# Designing an antibody Fv against ribonuclease VapC

A glutamate stands out from a helix of the target, ribonuclease VapC, where a cluster of acidic side chains meets a hydrophobic patch. The binder facing this site is an antibody Fv.

Target sequence: MYLVDTNVFLEILLDQENADNAERFLRETPPSELAVSDFSVYSIGIILFKQKKHGVFREFVEDVLLRGGLSLLRLTPFDFESLVEASRKFHLDFDDAYQYTLARKYGLRIVSYDLDFDATDICRVTPLQAMR

Starting design: VH: QVQLTESGPGLVAPSQSLSITCTVSGFYFIFVAIHWVRQPPGKGLEWLVVIRSDGSTSYNSALKSRLSISKDNSKSQVFLKMNSLQTDDTAMYYCARRKSFSYWGQGTTLTVSS VL: DIELTQSPATLSVTPGDSVSLSCRASQSVSKKLHWYQQKSHESPRLLIKYASTLESGIPSRFSGSGSGTDFTLSINSVETEDFGMYFCQQSEDDPVTFGGGTKLEIK

A model of the two together, with the target as the first chain:
């Protein structure tokens, strides 16, 4: 089961270089094997609203979260000490520490283009690598 | 698999209008920008127009007065219209997706002739 | 409009040869330059995106280089299935534009 990092969705939503591989991964992986964090959803919202792409955000929520069936996961206040410790131990910023802590809490692999996760004990894969 | 399929009338008389359809199969249709590109027989490729997931459009400026594009998300279809057809509009018409055109349809031939 | 000039117009080669195709832009397109192969009676096929990124499923004998205005598609050890037309395309500015093509043919 995979935690899909923010940058994977942004590749698709912003039509970036890796959009086709990211889309293929999301399409070909069963929704029951995919999760997204609340933090990623909020980060996507902030970015799209700044670019005046409100319609793209609405359609992302409808297609990926509501119809797509991806699990929406979050940390609680009881998890934030672990987040702080992960940030210090692996030199992660808040964003990456949140995702790492969530992935560890639920026993997930991380799908991401962010190389910073390679410093952790979680095995990061790209969308292409996850499709084998 | 992402697939694009064009359909159109094949043969049209001069001064008439073209209407061609691109049907897109794929889980995330609304993330997809669809472009129309044409290729006259034995010649190069000419970009015509794009419609983006949010409905915004950009047109080839030389053809803008004759072109319109629209979509129907519920049918996963994109529609190209071209008015005032002339014989030099004879071409293969392709739909393609993303700005690095990673997917192309098989194309539909338009012949403009009496 | 950004003009893309491809050279040479035709390359005649023997299978096993290595070749380079050129695409020159009339103004900078940064790395937003893409390469396509088109065989007779087929749709174009994306080979290289963003100047140097190999598309999934494309043989490693294809590679791309360049930035700004000068771009090169390289084919190491041409195979018989590689003969056909090759186009470059820029996505830096609207309208999207294509090069005139290079025909790769058997000698």
């Amino acid at each position: 089961m995979y935690l899909v990092d923010t940058n994977v969705f942004l590749e698709i939503l912003l039509d970036q270089e890796n959009a086709d591989n990211a889309e293929r991964f999301l399409r070909e992986t069963p929704p029951s094997e995919l999760a997204v964090s609340d933090f990623s959803v909020y980060s996507i919202g902030i970015i799209l609203f700044k670019q005046k792409k409100h319609g793209v955000f609405r359609e992302f929520v409808e297609d990926v979260l509501l119809r797509g069936g991806l699990s929406l996961l979050r940390l609680t206040p009881f998890d934030f000490e672990s987040l702080v410790e992960a940030s210090r131990k692996f030199h992660l910023d808040f964003d990456d520490a949140y995702q790492y802590t969530l992935a560890r809490k639920y026993g997930l692999r991380i799908v991401s283009y962010d190389l910073d996760f390679d410093a952790t004990d979680i095995c990061r894969v790209t969308p292409l690598q996850a499709m084998r | 698999q992402v697939q694009l399929t064009e359909s159109g009338p094949g043969l049209v008389a001069p001064s008439q209008s073209l209407s061609i359809t691109c049907t897109v199969s794929g889980f995330y249709f609304i993330f997809v920008a669809i472009h129309w590109v044409r290729q006259p027989p034995g010649k190069g490729l000419e970009w015509l127009v794009v419609i983006r997931s949010d409905g915004s459009t950009s047109y080839n400026s030389a053809l803008k007065s004759r072109l319109s594009i629209s979509k129907d998300n519920s049918k996963s279809q994109v529609f190209l219209k071209m008015n005032s057809l002339q014989t030099d509009d004879t071409a293969m018409y392709y739909c393609a997706r993303r700005k690095s055109f990673s997917y192309w349809g098989q194309g539909t031939t338009l012949t403009v002739s009496s | 409009d950004i003009e893309l000039t491809q050279s040479p117009a035709t390359l005649s080669v023997t299978p096993g040869d290595s070749v380079s195709l050129s695409c020159r832009a009339s103004q900078s397109v940064s790395k937003k330059l893409h390469w396509y192969q088109q065989k007779s009676h087929e749709s174009p096929r994306l080979l290289i995106k963003y100047a140097s990124t190999l598309e999934s499923g494309i043989p490693s004998r294809f590679s791309g280089s360049g930035s700004g205005t000068d771009f090169t598609l390289s084919i190491n050890s041409v195979e018989t299935e590689d003969f056909g037309m090759y186009f470059c395309q820029q996505s830096e500015d609207d309208p999207v534009t294509f090069g005139g093509g290079t025909k790769l043919e058997i000698k």

All structures and binding outcomes here are computer predictions, not measurements. Binder residues are labelled VH or VL, and numbering runs sequentially along each chain. Each candidate is built on the current lead, initially the starting design.

## 1. VH F27W and F31L

Do VH F27W and F31L together make a weaker predicted binder?

Result: Not weaker, just about equivalent, so neither is kept. VH Trp27 rests against target Arg27 as phenylalanine did. VH Leu31 gives up the ring's contacts with target Ile12, Leu13, Phe60 and Val64, and only grazes Glu59. VH Phe29 takes up target Ile12 and Leu13, which may compensate.

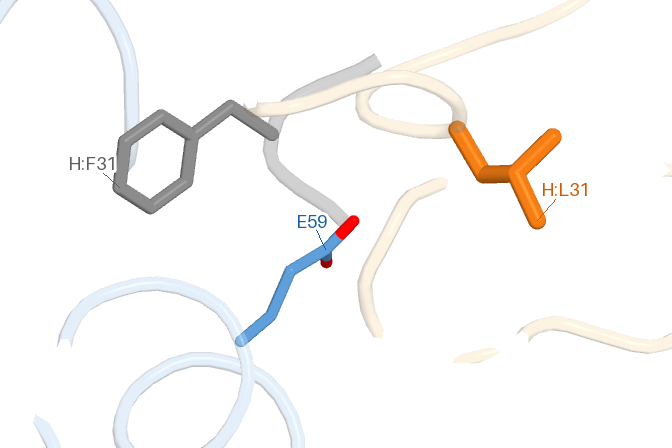
VH F31L near target Glu59, with the old binder laid onto the new pose, the old side chain gray, the new orange and the target blue. In every panel, a dashed line is a polar contact in that particular model; the discussion ignores those that don't recur across predictions.

## 2. VH R98I

Is VH R98I likely to harm binding?

Result: Yes, it is predicted to be harmful and is dropped. In CDR-H3, VH Arg98 forms salt bridges with target Asp15, Asp20 and Glu23. Uncharged isoleucine cannot do so, a plausible cause, although this candidate yields no reliable structure.

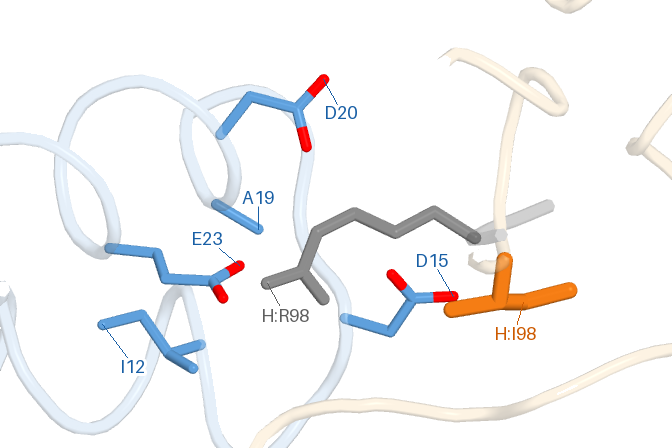
VH R98I with target Asp15, Asp20 and Glu23.

## 3. VH Y28T

Assume VH Y28T is introduced. Is binding predicted to drop?

Result: No, it is predicted to stay level, and the current lead stands. VH Tyr28 in CDR-H1 only brushes target Leu26, Arg27 and Asp63, so there is probably little to lose. Threonine retains just a glancing contact with target Asp63.

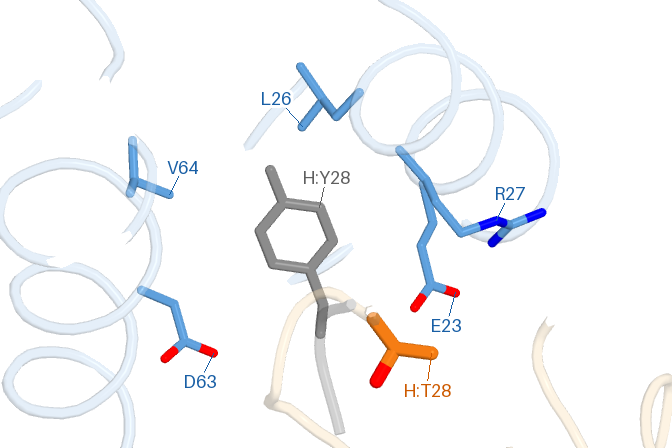
VH Y28T with target Leu26, Arg27 and Asp63.

## 4. VH I30L

Does VH I30L reduce predicted affinity?

Result: No, it leaves it about as is, and is not kept. VH Ile30 lies against target Glu59 and Asp63, whereas leucine makes a backbone hydrogen bond with Asp63. Neither hydrocarbon side chain complements these acids, which may explain the tie.

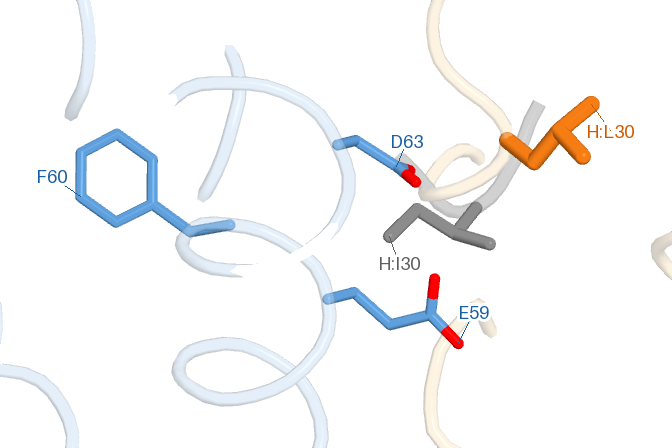
VH I30L with target Glu59, Phe60 and Asp63.

## 5. VH F27D

Does VH F27D push computed affinity up or down?

Result: Neither direction, it seems, so the current lead remains. VH Asp27 keeps the contact with target Arg27 and adds a backbone hydrogen bond to it. An aromatic ring appears dispensable here.

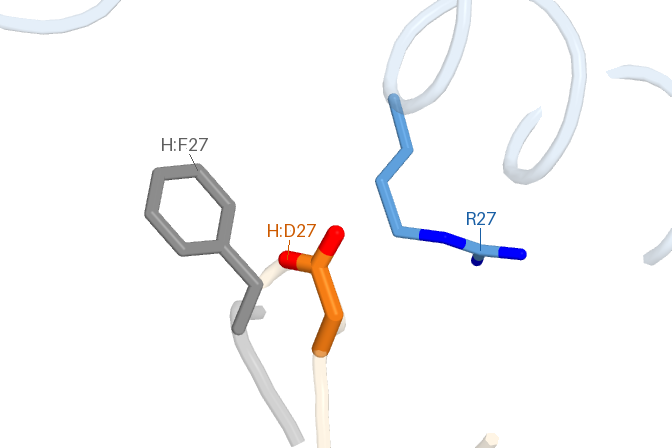
VH F27D beside target Arg27, with the old binder laid onto the new pose.

## 6. VL T53K

Would the VL T53K candidate bind more weakly than the current lead, or more strongly?

Result: Probably neither; the predictions are roughly equal, and the mutation is set aside. In CDR-L2, lysine turns a faint contact with target Glu17 into a salt bridge. Meanwhile, VH Phe31 loses target Phe60, possibly offsetting any gain.

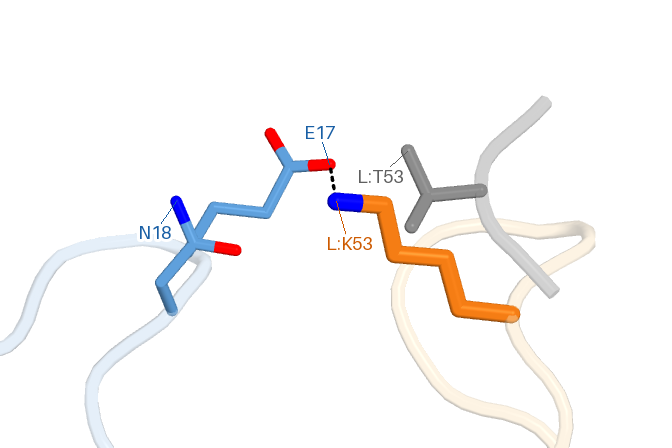
VL T53K with target Glu17 and Asn18.

## 7. VH F31I and R98L

Do VH F31I and R98L make this a weaker binder?

Result: Yes, a weaker predicted binder, and both are discarded. No dependable pose emerges. The pair removes a ring from the hydrophobic patch and a positive charge from the acidic cluster. Candidate 2 suggests that losing the arginine could suffice, but the effects are not separated here.

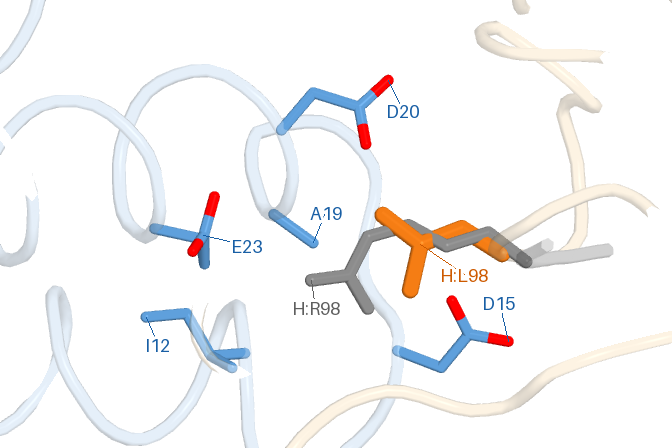
VH R98L with target Asp15, Asp20 and Glu23.

## 8. VH I30K

Is VH I30K likely to be harmful to binding?

Result: No, it is predicted to be highly beneficial, and this becomes the current lead. VH Lys30 still lies against target Glu59 and now forms a salt bridge with Asp63. Since leucine brings no gain here, charge is the likely reason.

Nearby contacts shift too. VH Arg97 gains a salt bridge with target Asp20, VH Tyr28 meets target Glu23, and VH Phe31 trades target Ile12 and Val64 for Glu59.

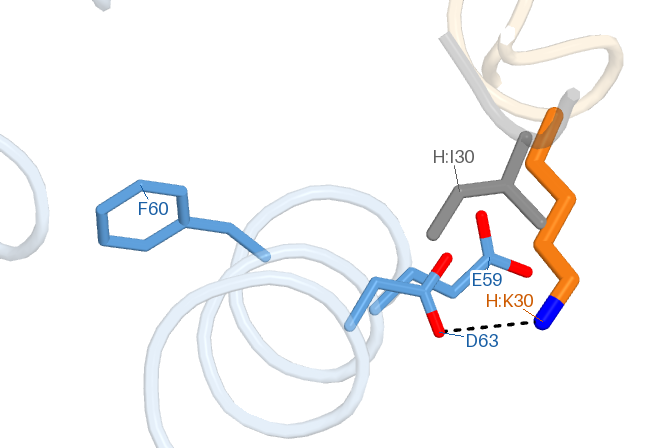
VH I30K with target Glu59, Phe60 and Asp63.

## 9. VH D54T and VL S56P

Suppose VH D54T and VL S56P are introduced. Is binding predicted to drop?

Result: Yes, it is predicted to drop, so neither is carried forward. In the current lead, VH Asp54 of CDR-H2 forms a salt bridge with target Lys53, while threonine merely skims target Val56. VL Pro56 grazes target Asn21 and Arg24, where serine had no steady contact. VH Lys30 also loses its bridge to target Asp63. The lost charge pairs may explain the decline, but neither mutation is tested alone.

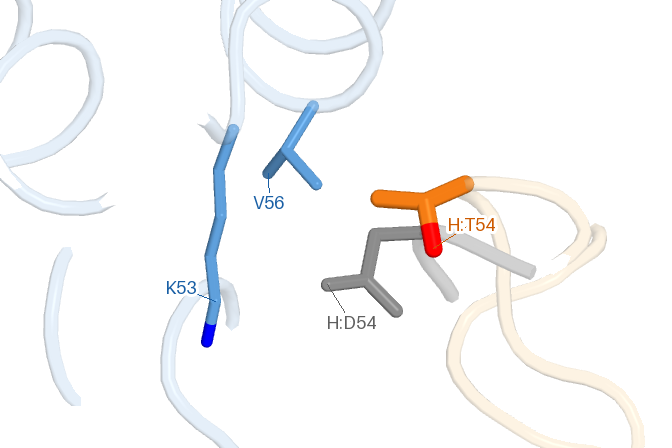
VH D54T with target Lys53 and Val56.

## 10. VH R98N

Does VH R98N reduce modelled affinity?

Result: Yes, it reduces it greatly, and arginine stays. VH Asn98 offers a hydrogen bond to target Asp20 in place of salt bridges to Asp15, Asp20 and Glu23. The bridges from VH Lys30 to target Asp63 and VH Arg97 to target Asp20 also vanish. A short, neutral amide apparently cannot replace a long, charged side chain.

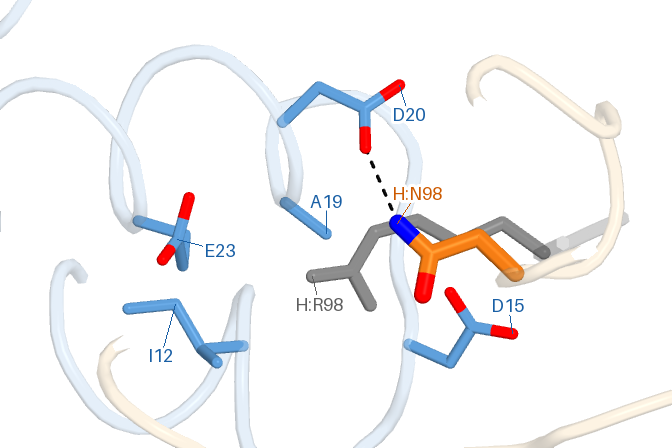
VH R98N with target Asp15, Asp20 and Glu23.

## 11. VL Y50F

Does VL Y50F move predicted affinity up or down?

Result: Down, so tyrosine is retained. Both rings sit against target Glu17, and the contacts do not explain the difference. The hydroxyl may simply suit these polar surroundings.

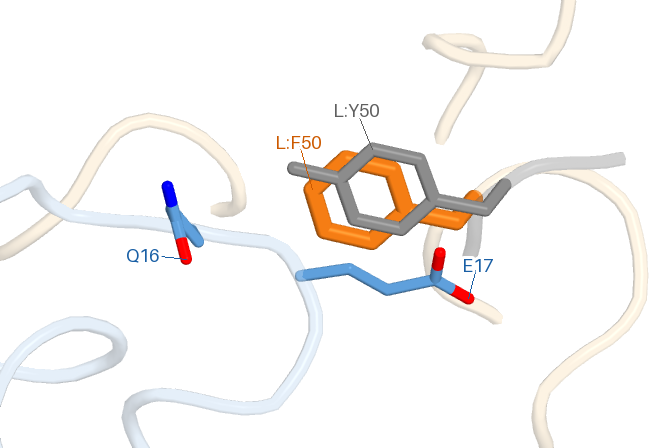
VL Y50F with target Gln16 and Glu17.

## 12. VH R98G and VL Y50S

Would a candidate with VH R98G and VL Y50S bind more weakly than the current lead, or more strongly?

Result: Far more weakly, by prediction, and both are rejected. Its placement on the target is uncertain. Glycine removes the side chain that bridges target Asp15, Asp20 and Glu23, and serine removes the ring against target Glu17. Either loss could contribute.

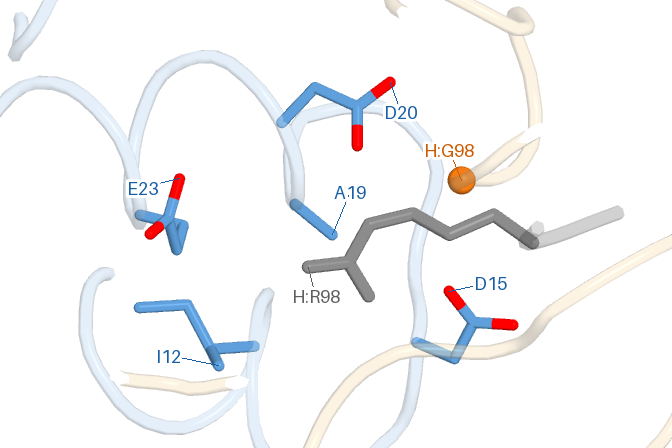
VH R98G with target Asp15, Asp20 and Glu23.

## 13. VH Y28W

Does VH Y28W make a weaker predicted binder?

Result: Not weaker; stronger, in fact, and it becomes the current lead. Where tyrosine leans on target Glu23, VH Trp28 makes a backbone hydrogen bond with it and spreads across target Leu26, Arg27 and Val64. The larger ring probably covers hydrophobic surface that tyrosine and threonine scarcely reach.

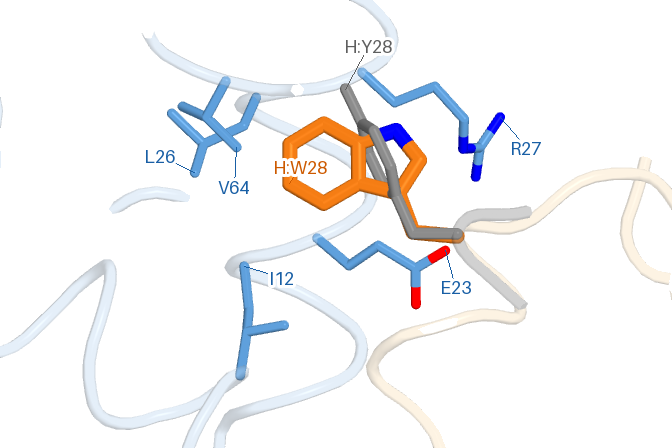
VH Y28W with target Glu23, Leu26, Arg27 and Val64.

## 14. VH F27N and R97Y

Are VH F27N and R97Y likely to harm binding?

Result: No, a large benefit is predicted, and both join the current lead. VH Asn27 has no steady contact, where phenylalanine only brushed target Glu23 and Arg27. VH Tyr97 replaces salt bridges to target Asp20 and Glu23 with a hydrogen bond and close packing against Glu23.

Framework residue VL Lys49 leaves the backbone of target Glu17 to pair with Asp20, and VH Trp28 reaches target Ile12. This rearrangement may improve the fit while keeping the acids partnered, but neither mutation can be credited alone.

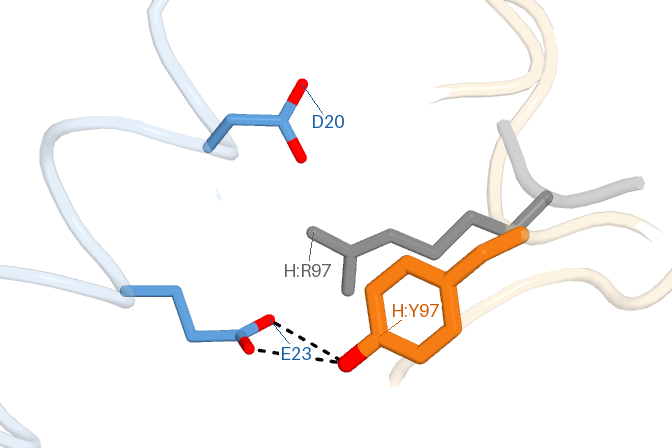
VH R97Y with target Asp20 and Glu23.

## What the target wants

Candidate 14 is the best design overall, carrying VH F27N, Y28W, I30K and R97Y. It is predicted to bind far better than the start, with a confidently modelled interface.

Final design: VH: QVQLTESGPGLVAPSQSLSITCTVSGNWFKFVAIHWVRQPPGKGLEWLVVIRSDGSTSYNSALKSRLSISKDNSKSQVFLKMNSLQTDDTAMYYCAYRKSFSYWGQGTTLTVSS VL: DIELTQSPATLSVTPGDSVSLSCRASQSVSKKLHWYQQKSHESPRLLIKYASTLESGIPSRFSGSGSGTDFTLSINSVETEDFGMYFCQQSEDDPVTFGGGTKLEIK

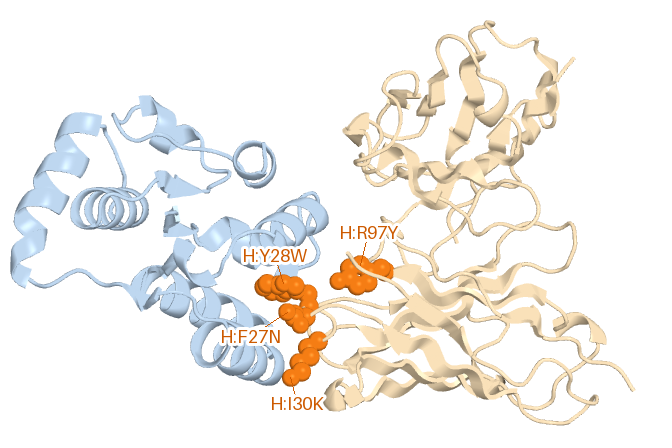
The final complex, with the target pale blue, the binder pale orange and side chains that differ from the start as orange spheres.

The predictions favor long, positive side chains facing the acids: VH Arg98 at target Asp20 and Glu23, and VH Lys30 at target Glu59 and Asp63. Positive charge does not help everywhere, since VL T53K is neutral in effect and the best design has tyrosine at VH 97.

For the hydrophobic patch, they favor tryptophan at VH 28, against target Ile12, Leu26 and Val64. VH Phe31 covers target Leu13, Val56 and Phe60, although leucine is tolerated there alongside VH F27W. VH 27 accepts varied side chains.

The predictions argue most clearly against replacing VH Arg98 with an uncharged residue. They also disfavor removing the hydroxyl of VL Tyr50 and, less certainly, disturbing VH Asp54 beside target Lys53.